# Fitting a minibinder to an archaeal PqqD family protein

This site poses a problem of mixed chemistry: a leucine-rich helical face lies among lysines, arginines and glutamates. A binder has to cover the oily surface without burying a charge that lacks a partner. The target is an archaeal PqqD family protein, possibly a single domain of it, and the binder has 86 residues.

Target sequence: MLVPPSCIPVRVPCEWSLDGNYGDQTPLMASHGISNRQVVITIQKDFTNIERLLAKLLKAPKSLRRPLDRLNSALWELMDGTRTFDEIVEIMQECYNEDIVPANERCSSSVSQLVELNLVTVNN

Starting binder: SEELDEEFIRYVRDYYRRHGRYPPVEDLRPYIPEAEFPEFARLYAVVALAAAAGVPEEKLFMYVLDYVLYTEAGRPFDFEAYRRLQ

In silico complex, binder last:
């Protein structure tokens, strides 16, 4: 539900890449390792026959990728296992200011969704 | 078979064009092997529910995929909570 402030969220090992650009990378972003580019996660799943049929019906691309929005892409880059959630929220507030308000609530919601998708683990 | 899959797709798309909604799942039984129908019905329900809630067609498969991923992780899929995070 809420992410404990002292926990260390960490992305699960998976294929992902940087694609496109959300704008200029500020020096502050660079100092924290935030590229300001779009993170795209490659979905690694063997689809059943039914899943493939529905993918075809719904015109899903053959290679399934989950692109993250600007703020979730930055969060993803920060979750390398070296930072507590408190530290992540502070960095996001510094780099994105009014765009992440209210920072704790929005970061917590994003991290919780990624945990629910088995893309992030939280260590207490 | 691919031929049966193409017939399925044509039926569903034509039905959607005519009615503005996805067909009842029982219409689709002839297209789906009996052994796979329980899986089909569960995933199709997500499509129908998401479409009825106004989710654009291009996002419907991601709802199906996330339902599958939640289920494989042993996590409950609460459609309304999930939709609000999107």
């Amino acid at each position: 539900m809420l992410v404990p402030p002292s926990c260390i969220p960490v992305r699960v090992p998976c294929e992902w890449s940087l694609d496109g650009n959300y704008g200029d990378q500020t020096p502050l972003m660079a100092s924290h390792g935030i590229s300001n580019r779009q993170v795209v996660i490659t979905i690694q799943k063997d689809f059943t026959n039914i899943e493939r049929l529905l993918a075809k019906l719904l015109k899903a691309p053959k290679s399934l990728r989950r692109p993250l929005d600007r703020l979730n892409s930055a969060l993803w880059e920060l979750m390398d296992g070296t930072r507590t959630f408190d530290e992540i929220v502070e960095i996001m507030q510094e780099c994105y200011n009014e765009d992440i308000v209210p920072a704790n609530e929005r970061c917590s919601s994003s991290v919780s969704q990624l945990v629910e998708l088995n893309l992030v683990t939280v260590n207490n | 078979s691919e031929e049966l899959d193409e017939e399925f797709i044509r039926y569903v798309r034509d039905y959607y064009r005519r009615h503005g909604r996805y067909p009842p799942v029982e219409d689709l039984r002839p297209y789906i092997p009996e052994a796979e129908f329980p899986e089909f019905a569960r995933l199709y329900a997500v499509v129908a529910l998401a479409a009825a809630a106004g989710v654009p067609e291009e996002k419907l498969f991601m709802y199906v995929l996330d339902y599958v991923l939640y289920t494989e992780a042993g996590r409950p899929f609460d459609f309304e909570a999930y939709r609000r995070l999107q």

Every structure here, and every gain, loss or tie, comes from computation rather than measurement. Each trial edits the best binder so far, called the parent sequence, and is compared with it.

## The rim of the leucine-rich face

Q: I only have budget for variants that improve binding. Does p.Pro30Glu with p.Glu36Asp qualify?

A: It doesn't; predicted binding is flat, so the parent sequence stays. Position 30, in helix 2, makes no lasting contact either way. In helix 3, the shorter Asp36 still touches the target's Ile50 but loses the hydrogen bond to Asn49, which therefore looks dispensable.

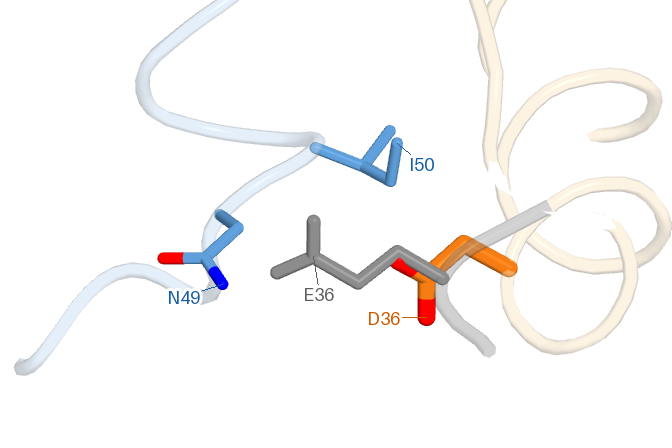
The p.Glu36Asp edit beside the target's Asn49 and Ile50, with the old side chain gray, the new one orange and target residues blue. These views use one predicted model apiece and draw its polar contacts as dashes; the text goes by what most predictions agree on, which may be fewer bonds.

Q: Could you check whether p.Phe8Tyr with p.Glu39Lys gives the target a stronger partner?

A: No, an equivalent one is predicted, and neither edit is kept. Tyr8, in helix 1, still lies against the target's Leu53 and Leu57 and adds a hydrogen bond to the Leu53 backbone. Lys39 removes a like charge near the target's Glu51 but gives up a hydrogen bond to Thr48. Gains and losses may cancel.

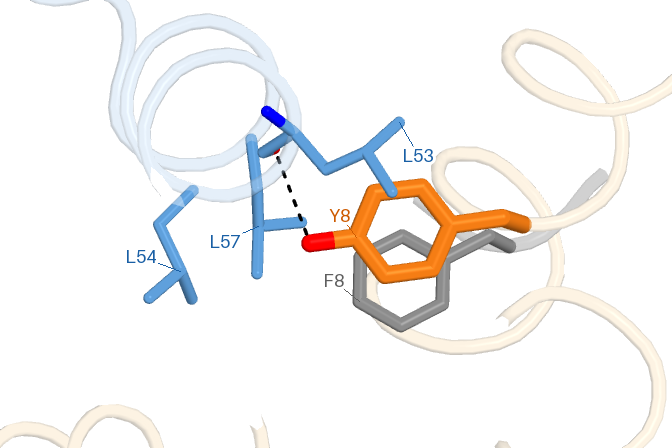
The p.Phe8Tyr edit with the target's Leu53, Leu54 and Leu57.

## The central pocket and helix 1

Q: How do p.Leu4Glu, p.Phe8Met and p.Phe61Tyr look together for binding?

A: Unremarkable, with computed binding unchanged; the parent sequence stands. Position 4 has no steady contact, and Met8 reaches the target's Leu53 but not Leu57. Phe61, in helix 4, fills a pocket formed by the target's Phe47, Leu54, Ala55, Leu58, Ala60 and Leu64. Tyr61 keeps most of this, trading Phe47 for a hydrogen bond to the Glu51 backbone.

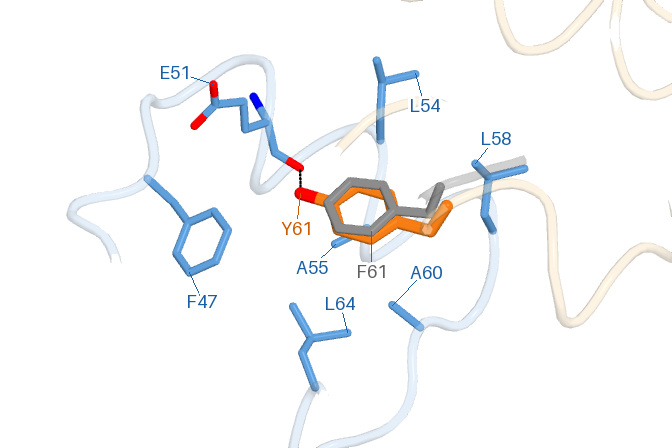
The p.Phe61Tyr edit among the target's Phe47, Glu51, Leu54, Leu58 and Leu64.

Q: My supervisor asks: is the version with p.Phe61Lys and p.Arg75Trp a better binder than the parent sequence?

A: No, it is predicted to be poorer, and is dropped. Of the target's pocket residues, Lys61 touches only Ala60, probably because its charge is costly to bury among leucines. In a binder loop, Trp75 keeps the target's Glu116 and swaps Val115 for Asn118. The vacated pocket is the likelier cause, though neither edit is tested alone.

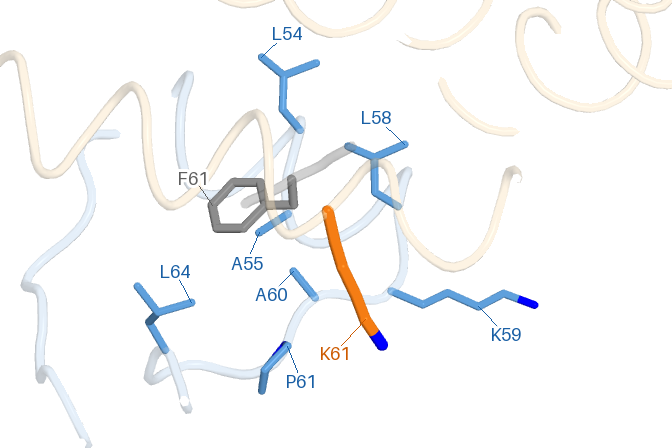
The p.Phe61Lys edit near the target's Leu54, Leu58, Ala60 and Leu64.

Q: Do p.Asp5Val and p.Glu6Trp do anything to binding at all?

A: Not really; the prediction is neutral, and both are set aside. Val5 touches the target's Leu53 as aspartate does, while Trp6 rests against Lys56, which glutamate only grazes. Extra hydrophobic surface at this end of helix 1 seems to earn little.

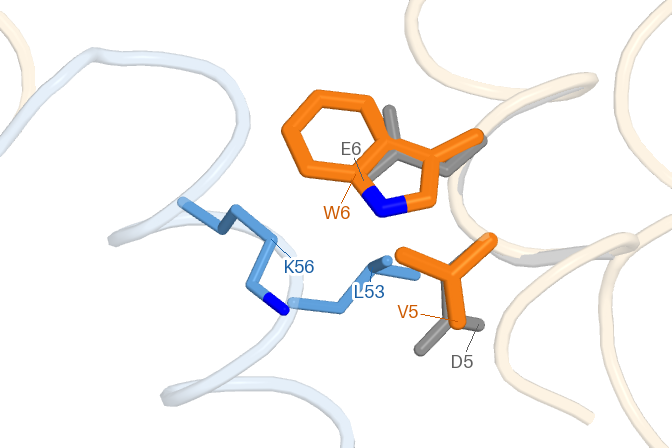
The p.Asp5Val and p.Glu6Trp edits beside the target's Leu53 and Lys56.

## The flanks, from Ile50 to Leu117 of the target

Q: On a budget reserved for improved binding, does the combination of p.Tyr44Lys, p.Tyr70Ile and p.Leu85Ala qualify?

A: It qualifies; predicted binding goes up, and all three edits enter the parent sequence. Ile70, in helix 4, loses tyrosine's hydrogen bond to the target's Glu116 but stays against Glu116 and Leu117. Ala85 still touches the target's Gln113, and Lys44 loses a faint contact with Leu54. A compact aliphatic group may suit Leu117, but the contacts do not clearly explain the gain.

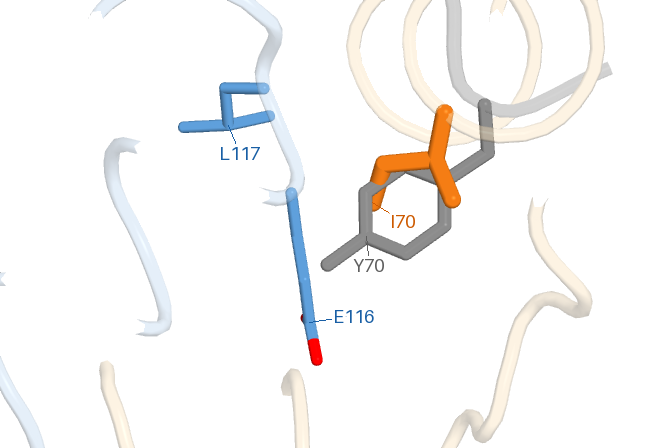
The p.Tyr70Ile edit against the target's Glu116 and Leu117.

Q: Would you check whether p.Glu36Gly, p.Phe40Met and p.Glu72Leu give the target a stronger partner?

A: No, a far weaker one is predicted, with no reliable bound arrangement, so all are discarded. In the parent sequence, Glu36 and Phe40 cover the target's Ile50, and Glu72 forms a salt bridge with Lys45. Glycine may loosen helix 3, and leucine cannot pair with a charge, but the causes cannot be separated.

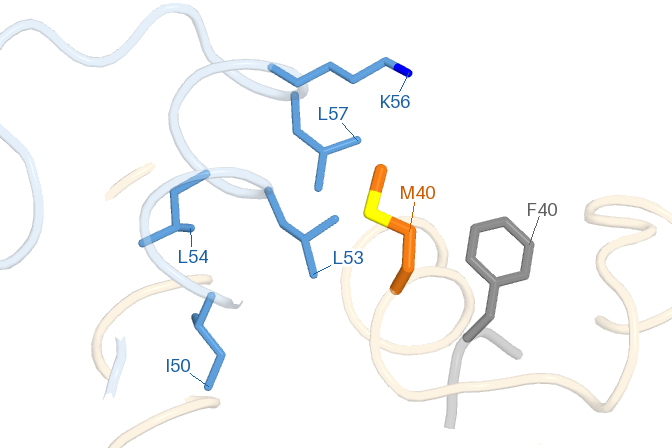
The p.Phe40Met edit near the target's Ile50, Leu53, Leu54 and Leu57.

Q: How does p.Phe8Met with p.Leu69Thr look for binding?

A: Promising: modelled binding improves, and both edits are carried forward. Met8 preserves phenylalanine's contacts with the target's Leu53 and Leu57. In helix 4, Leu69 only brushes the target's Lys45 and Arg66, whereas Thr69 settles against Leu117. The binder's Phe40 also gains the target's Leu54 and Leu57. Since Met8 appeared earlier in a tie, the smaller residue at 69 is the more plausible contributor, though this is unproven.

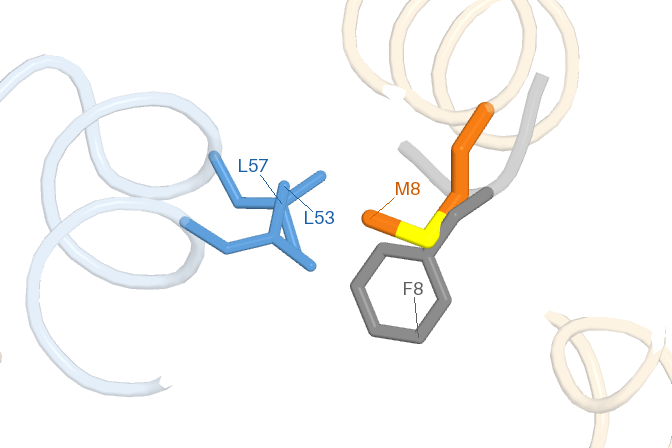
The p.Phe8Met edit beside the target's Leu53 and Leu57.

Q: I would be grateful for your help: is the version with p.Arg13Ile, p.Leu43Ala and p.Arg75Met the better binder?

A: No, it is predicted to be much poorer; the model cannot place it confidently, and the parent sequence remains. Before the edits, the binder's Leu43 lies on the target's Leu54, Arg13 sits near the like-charged Lys59, and Arg75 skims Glu116. Alanine probably leaves a gap over Leu54, while isoleucine rules out the hydrogen bonds that Arg13 makes to the target's backbone in the starting design.

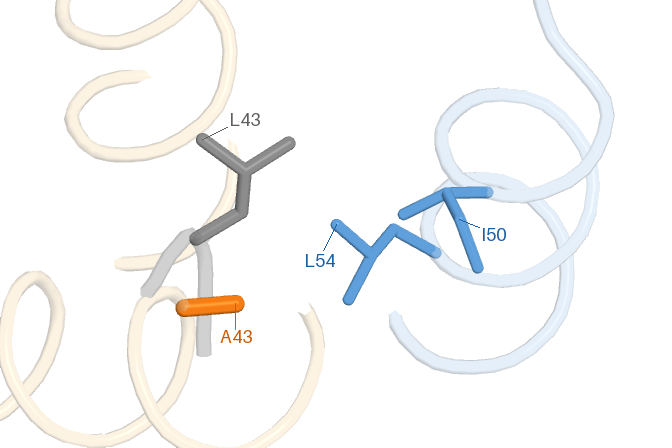
The p.Leu43Ala edit, laid onto the earlier design's pose, with the target's Ile50 and Leu54.

## Helix 4 and its surroundings

Q: Does p.Lys44Tyr with p.Phe61Met do anything to binding?

A: Yes, it is predicted to strengthen it, and this becomes the parent sequence. The restored Tyr44 only grazes the target's Leu54. Met61 gives up the target's Phe47 but keeps Glu51, Leu54, Ala55, Leu58, Ala60 and Leu64, and the binder's Arg13 regains a hydrogen bond to the Leu57 backbone. Methionine is flexible like lysine yet uncharged, so it may adapt to the pocket better than a rigid ring, although Tyr44 could share the credit.

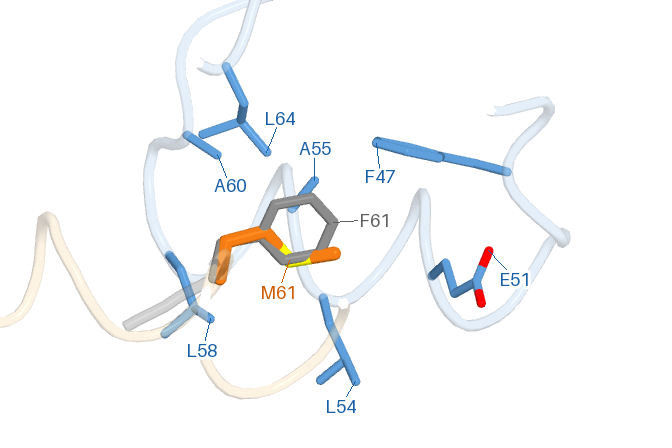
The p.Phe61Met edit among the target's Phe47, Glu51, Leu54, Leu58 and Leu64.

Q: I can only fund improved binding. Do p.Glu36Met, p.Asp66Ala and p.Gln86Asn qualify together?

A: They don't; computed binding goes down, and they are left behind. Met36 still touches the target's Ile50, and Asn86 adds a hydrogen bond to Gln113. Ala66, however, loses aspartate's salt bridge with the target's Arg66 and most of its contact with Leu117. That lost charge pair is a reasonable suspect, though helix 1 also loses polar contacts with the target's Lys56.

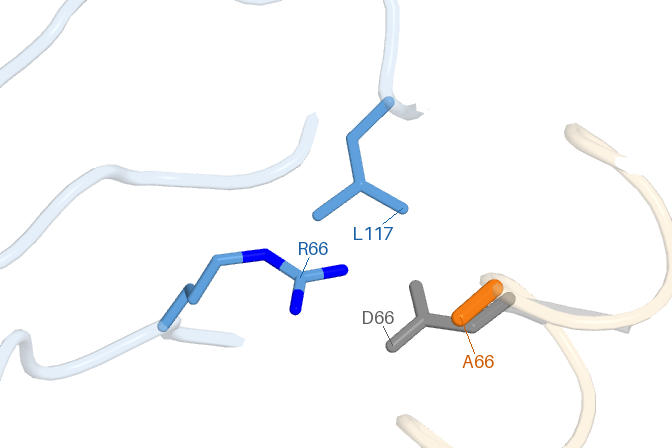
The p.Asp66Ala edit facing the target's Arg66 and Leu117.

Q: If you have time, does p.Leu65Met with p.Ile70Asn give the target a stronger partner?

A: No, a much weaker one in the prediction, so neither is retained. Met65 keeps the target's Lys45 and Phe47 and extends to Glu51 and Leu64. The polar Asn70 all but loses Glu116 and Leu117, which both tyrosine and isoleucine cover. This suggests that position 70 needs hydrophobic bulk, though crowding by Met65 is also possible.

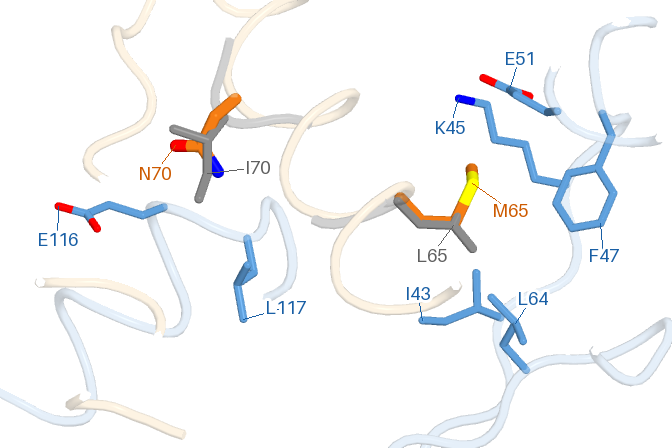
The p.Leu65Met and p.Ile70Asn edits with the target's Lys45, Phe47, Glu116 and Leu117.

Q: How does p.Leu65Val with p.Ala85Val look?

A: Unremarkable; expected binding is level, and the parent sequence holds. The shorter Val65 lets go of the target's Lys45 but keeps Phe47. In helix 5, Val85 meets the target's Gln113 more fully and hydrogen-bonds to it through its backbone. Either both changes are minor or they offset each other.

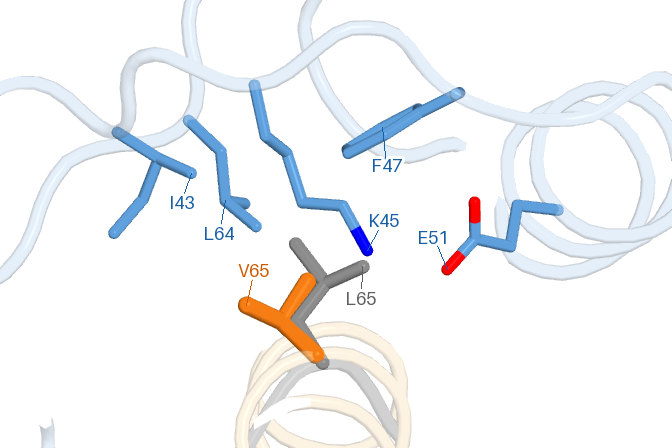
The p.Leu65Val edit near the target's Ile43, Lys45 and Phe47.

Q: For my supervisor, is the p.Glu2Asp and p.Met62Tyr version a better binder?

A: No, it is modelled as poorer and is not adopted. Position 2 stays clear of the target. Tyr62 keeps the target's Ile43, exchanges Arg66 for Leu64 and Arg65, and hydrogen-bonds to the Arg65 backbone. Meanwhile the binder's Met61 loses Leu64, so the ring may be displacing its neighbour from part of the pocket.

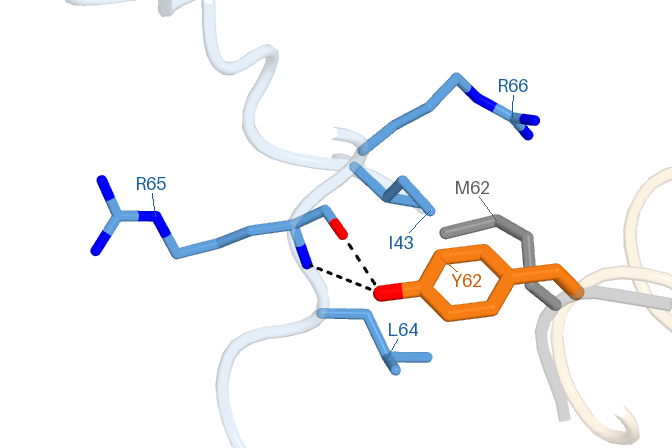
The p.Met62Tyr edit beside the target's Ile43, Leu64, Arg65 and Arg66.

## Around the edges of the pocket and the wider site

Q: Do p.Asp5Trp and p.Arg75His affect binding at all?

A: Not really; they are computed to be neutral and are not kept. Trp5 spreads from the target's Leu53 onto Asn49 and Arg52. His75 loses arginine's contact with the target's Glu116, including a hydrogen bond to its backbone. Both positions may be too peripheral to matter much, or the effects may balance.

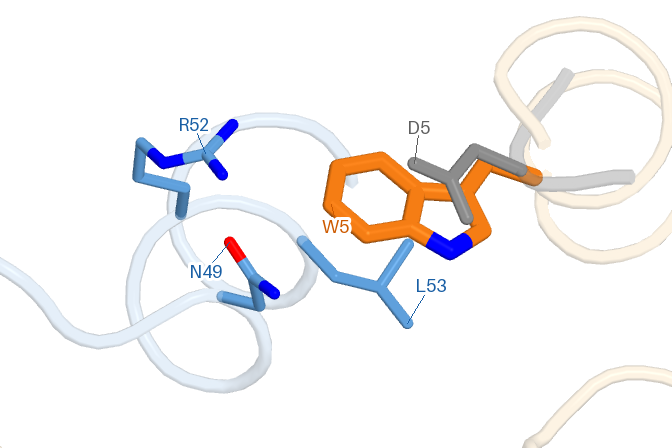
The p.Asp5Trp edit with the target's Asn49, Arg52 and Leu53.

Q: With money only for improved binding, does the set p.Leu60Phe, p.Val68Ile and p.Thr69Leu qualify?

A: It doesn't; predicted binding falls steeply, and the parent sequence is retained. Phe60 still meets the target's Leu58 and Ile68 leans on Glu51, but Leu69 has only glancing contact with Leu117 and Asn118, where threonine sits snugly. The binder's Met61 also loses the target's Glu51 and Leu54. Together, the larger side chains may push helix 4 out of position.

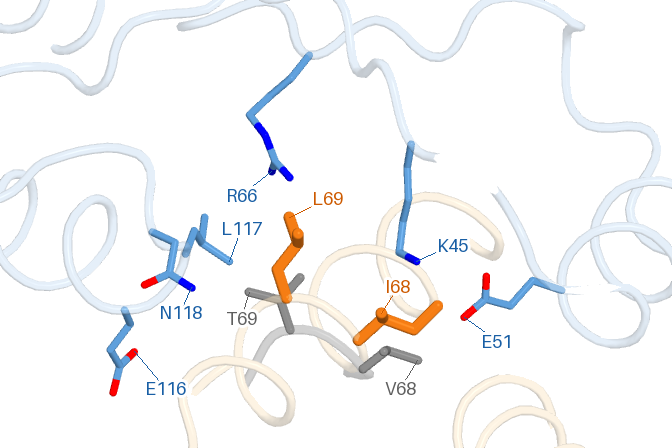
The p.Thr69Leu and p.Val68Ile edits near the target's Lys45, Glu51, Leu117 and Asn118.

Q: Could you check whether p.Glu36Gln with p.Val47Thr gives the target a stronger partner?

A: No, an equivalent one is expected, so the parent sequence stays. Gln36 draws back from the target's Ile50, while Thr47, shaped much like valine, keeps Leu58. Helix 3 apparently tolerates these conservative swaps.

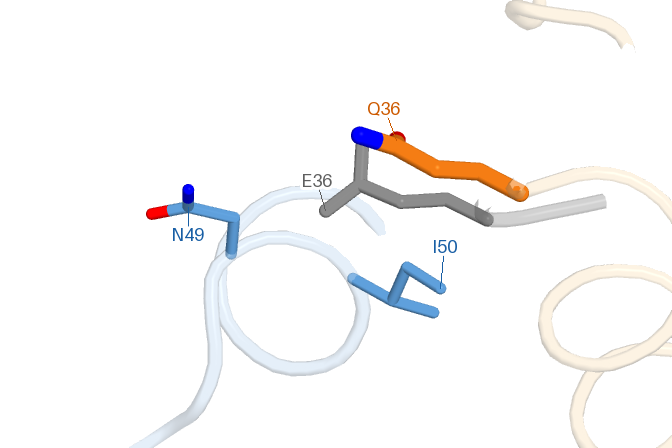
The p.Glu36Gln edit beside the target's Asn49 and Ile50.

## The whole interface

The best design carries p.Phe8Met, p.Phe61Met, p.Leu69Thr, p.Tyr70Ile and p.Leu85Ala, with position 44 back at tyrosine. It is predicted to bind far better than the starting binder, with a confidently modelled interface.

Final binder: SEELDEEMIRYVRDYYRRHGRYPPVEDLRPYIPEAEFPEFARLYAVVALAAAAGVPEEKLMMYVLDYVTITEAGRPFDFEAYRRAQ

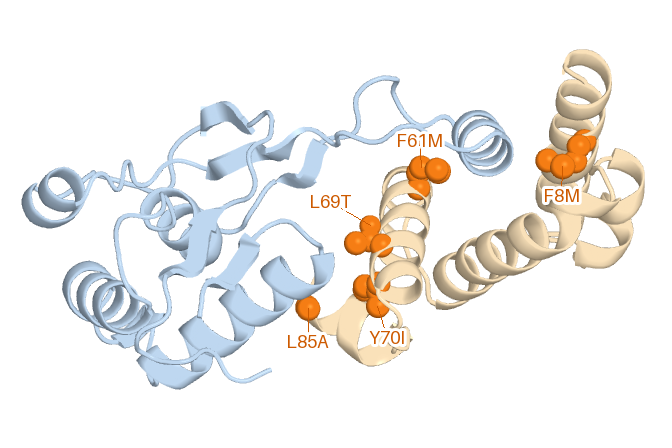
The final complex, with the target pale blue, the binder pale orange and side chains that differ from the start as orange spheres.

Most edits travel in groups, so preferences at single positions are inferences. The predictions favor an uncharged, largely hydrophobic residue at binder position 61, with methionine in the best design, filling the pocket between the target's Leu54, Leu58 and Leu64. Binder residues Met8, Ile9, Val12, Phe40, Leu43, Val47 and Leu60 provide nonpolar cover for the target's helical face, from Ile50 to Leu58. At the target's Leu117, the favored pairing is a small Thr69 with an aliphatic Ile70.

Among polar contacts, the predictions favor keeping the binder's Asp66 opposite the target's Arg66, and Arg13 within reach of the Lys56 and Leu57 backbone. They argue against a charge at binder position 61, asparagine at 70, trimming Leu43, and added bulk at 62 or collectively at 60, 68 and 69. Extra hydrophobic surface at positions 5 and 6 brings no clear predicted benefit.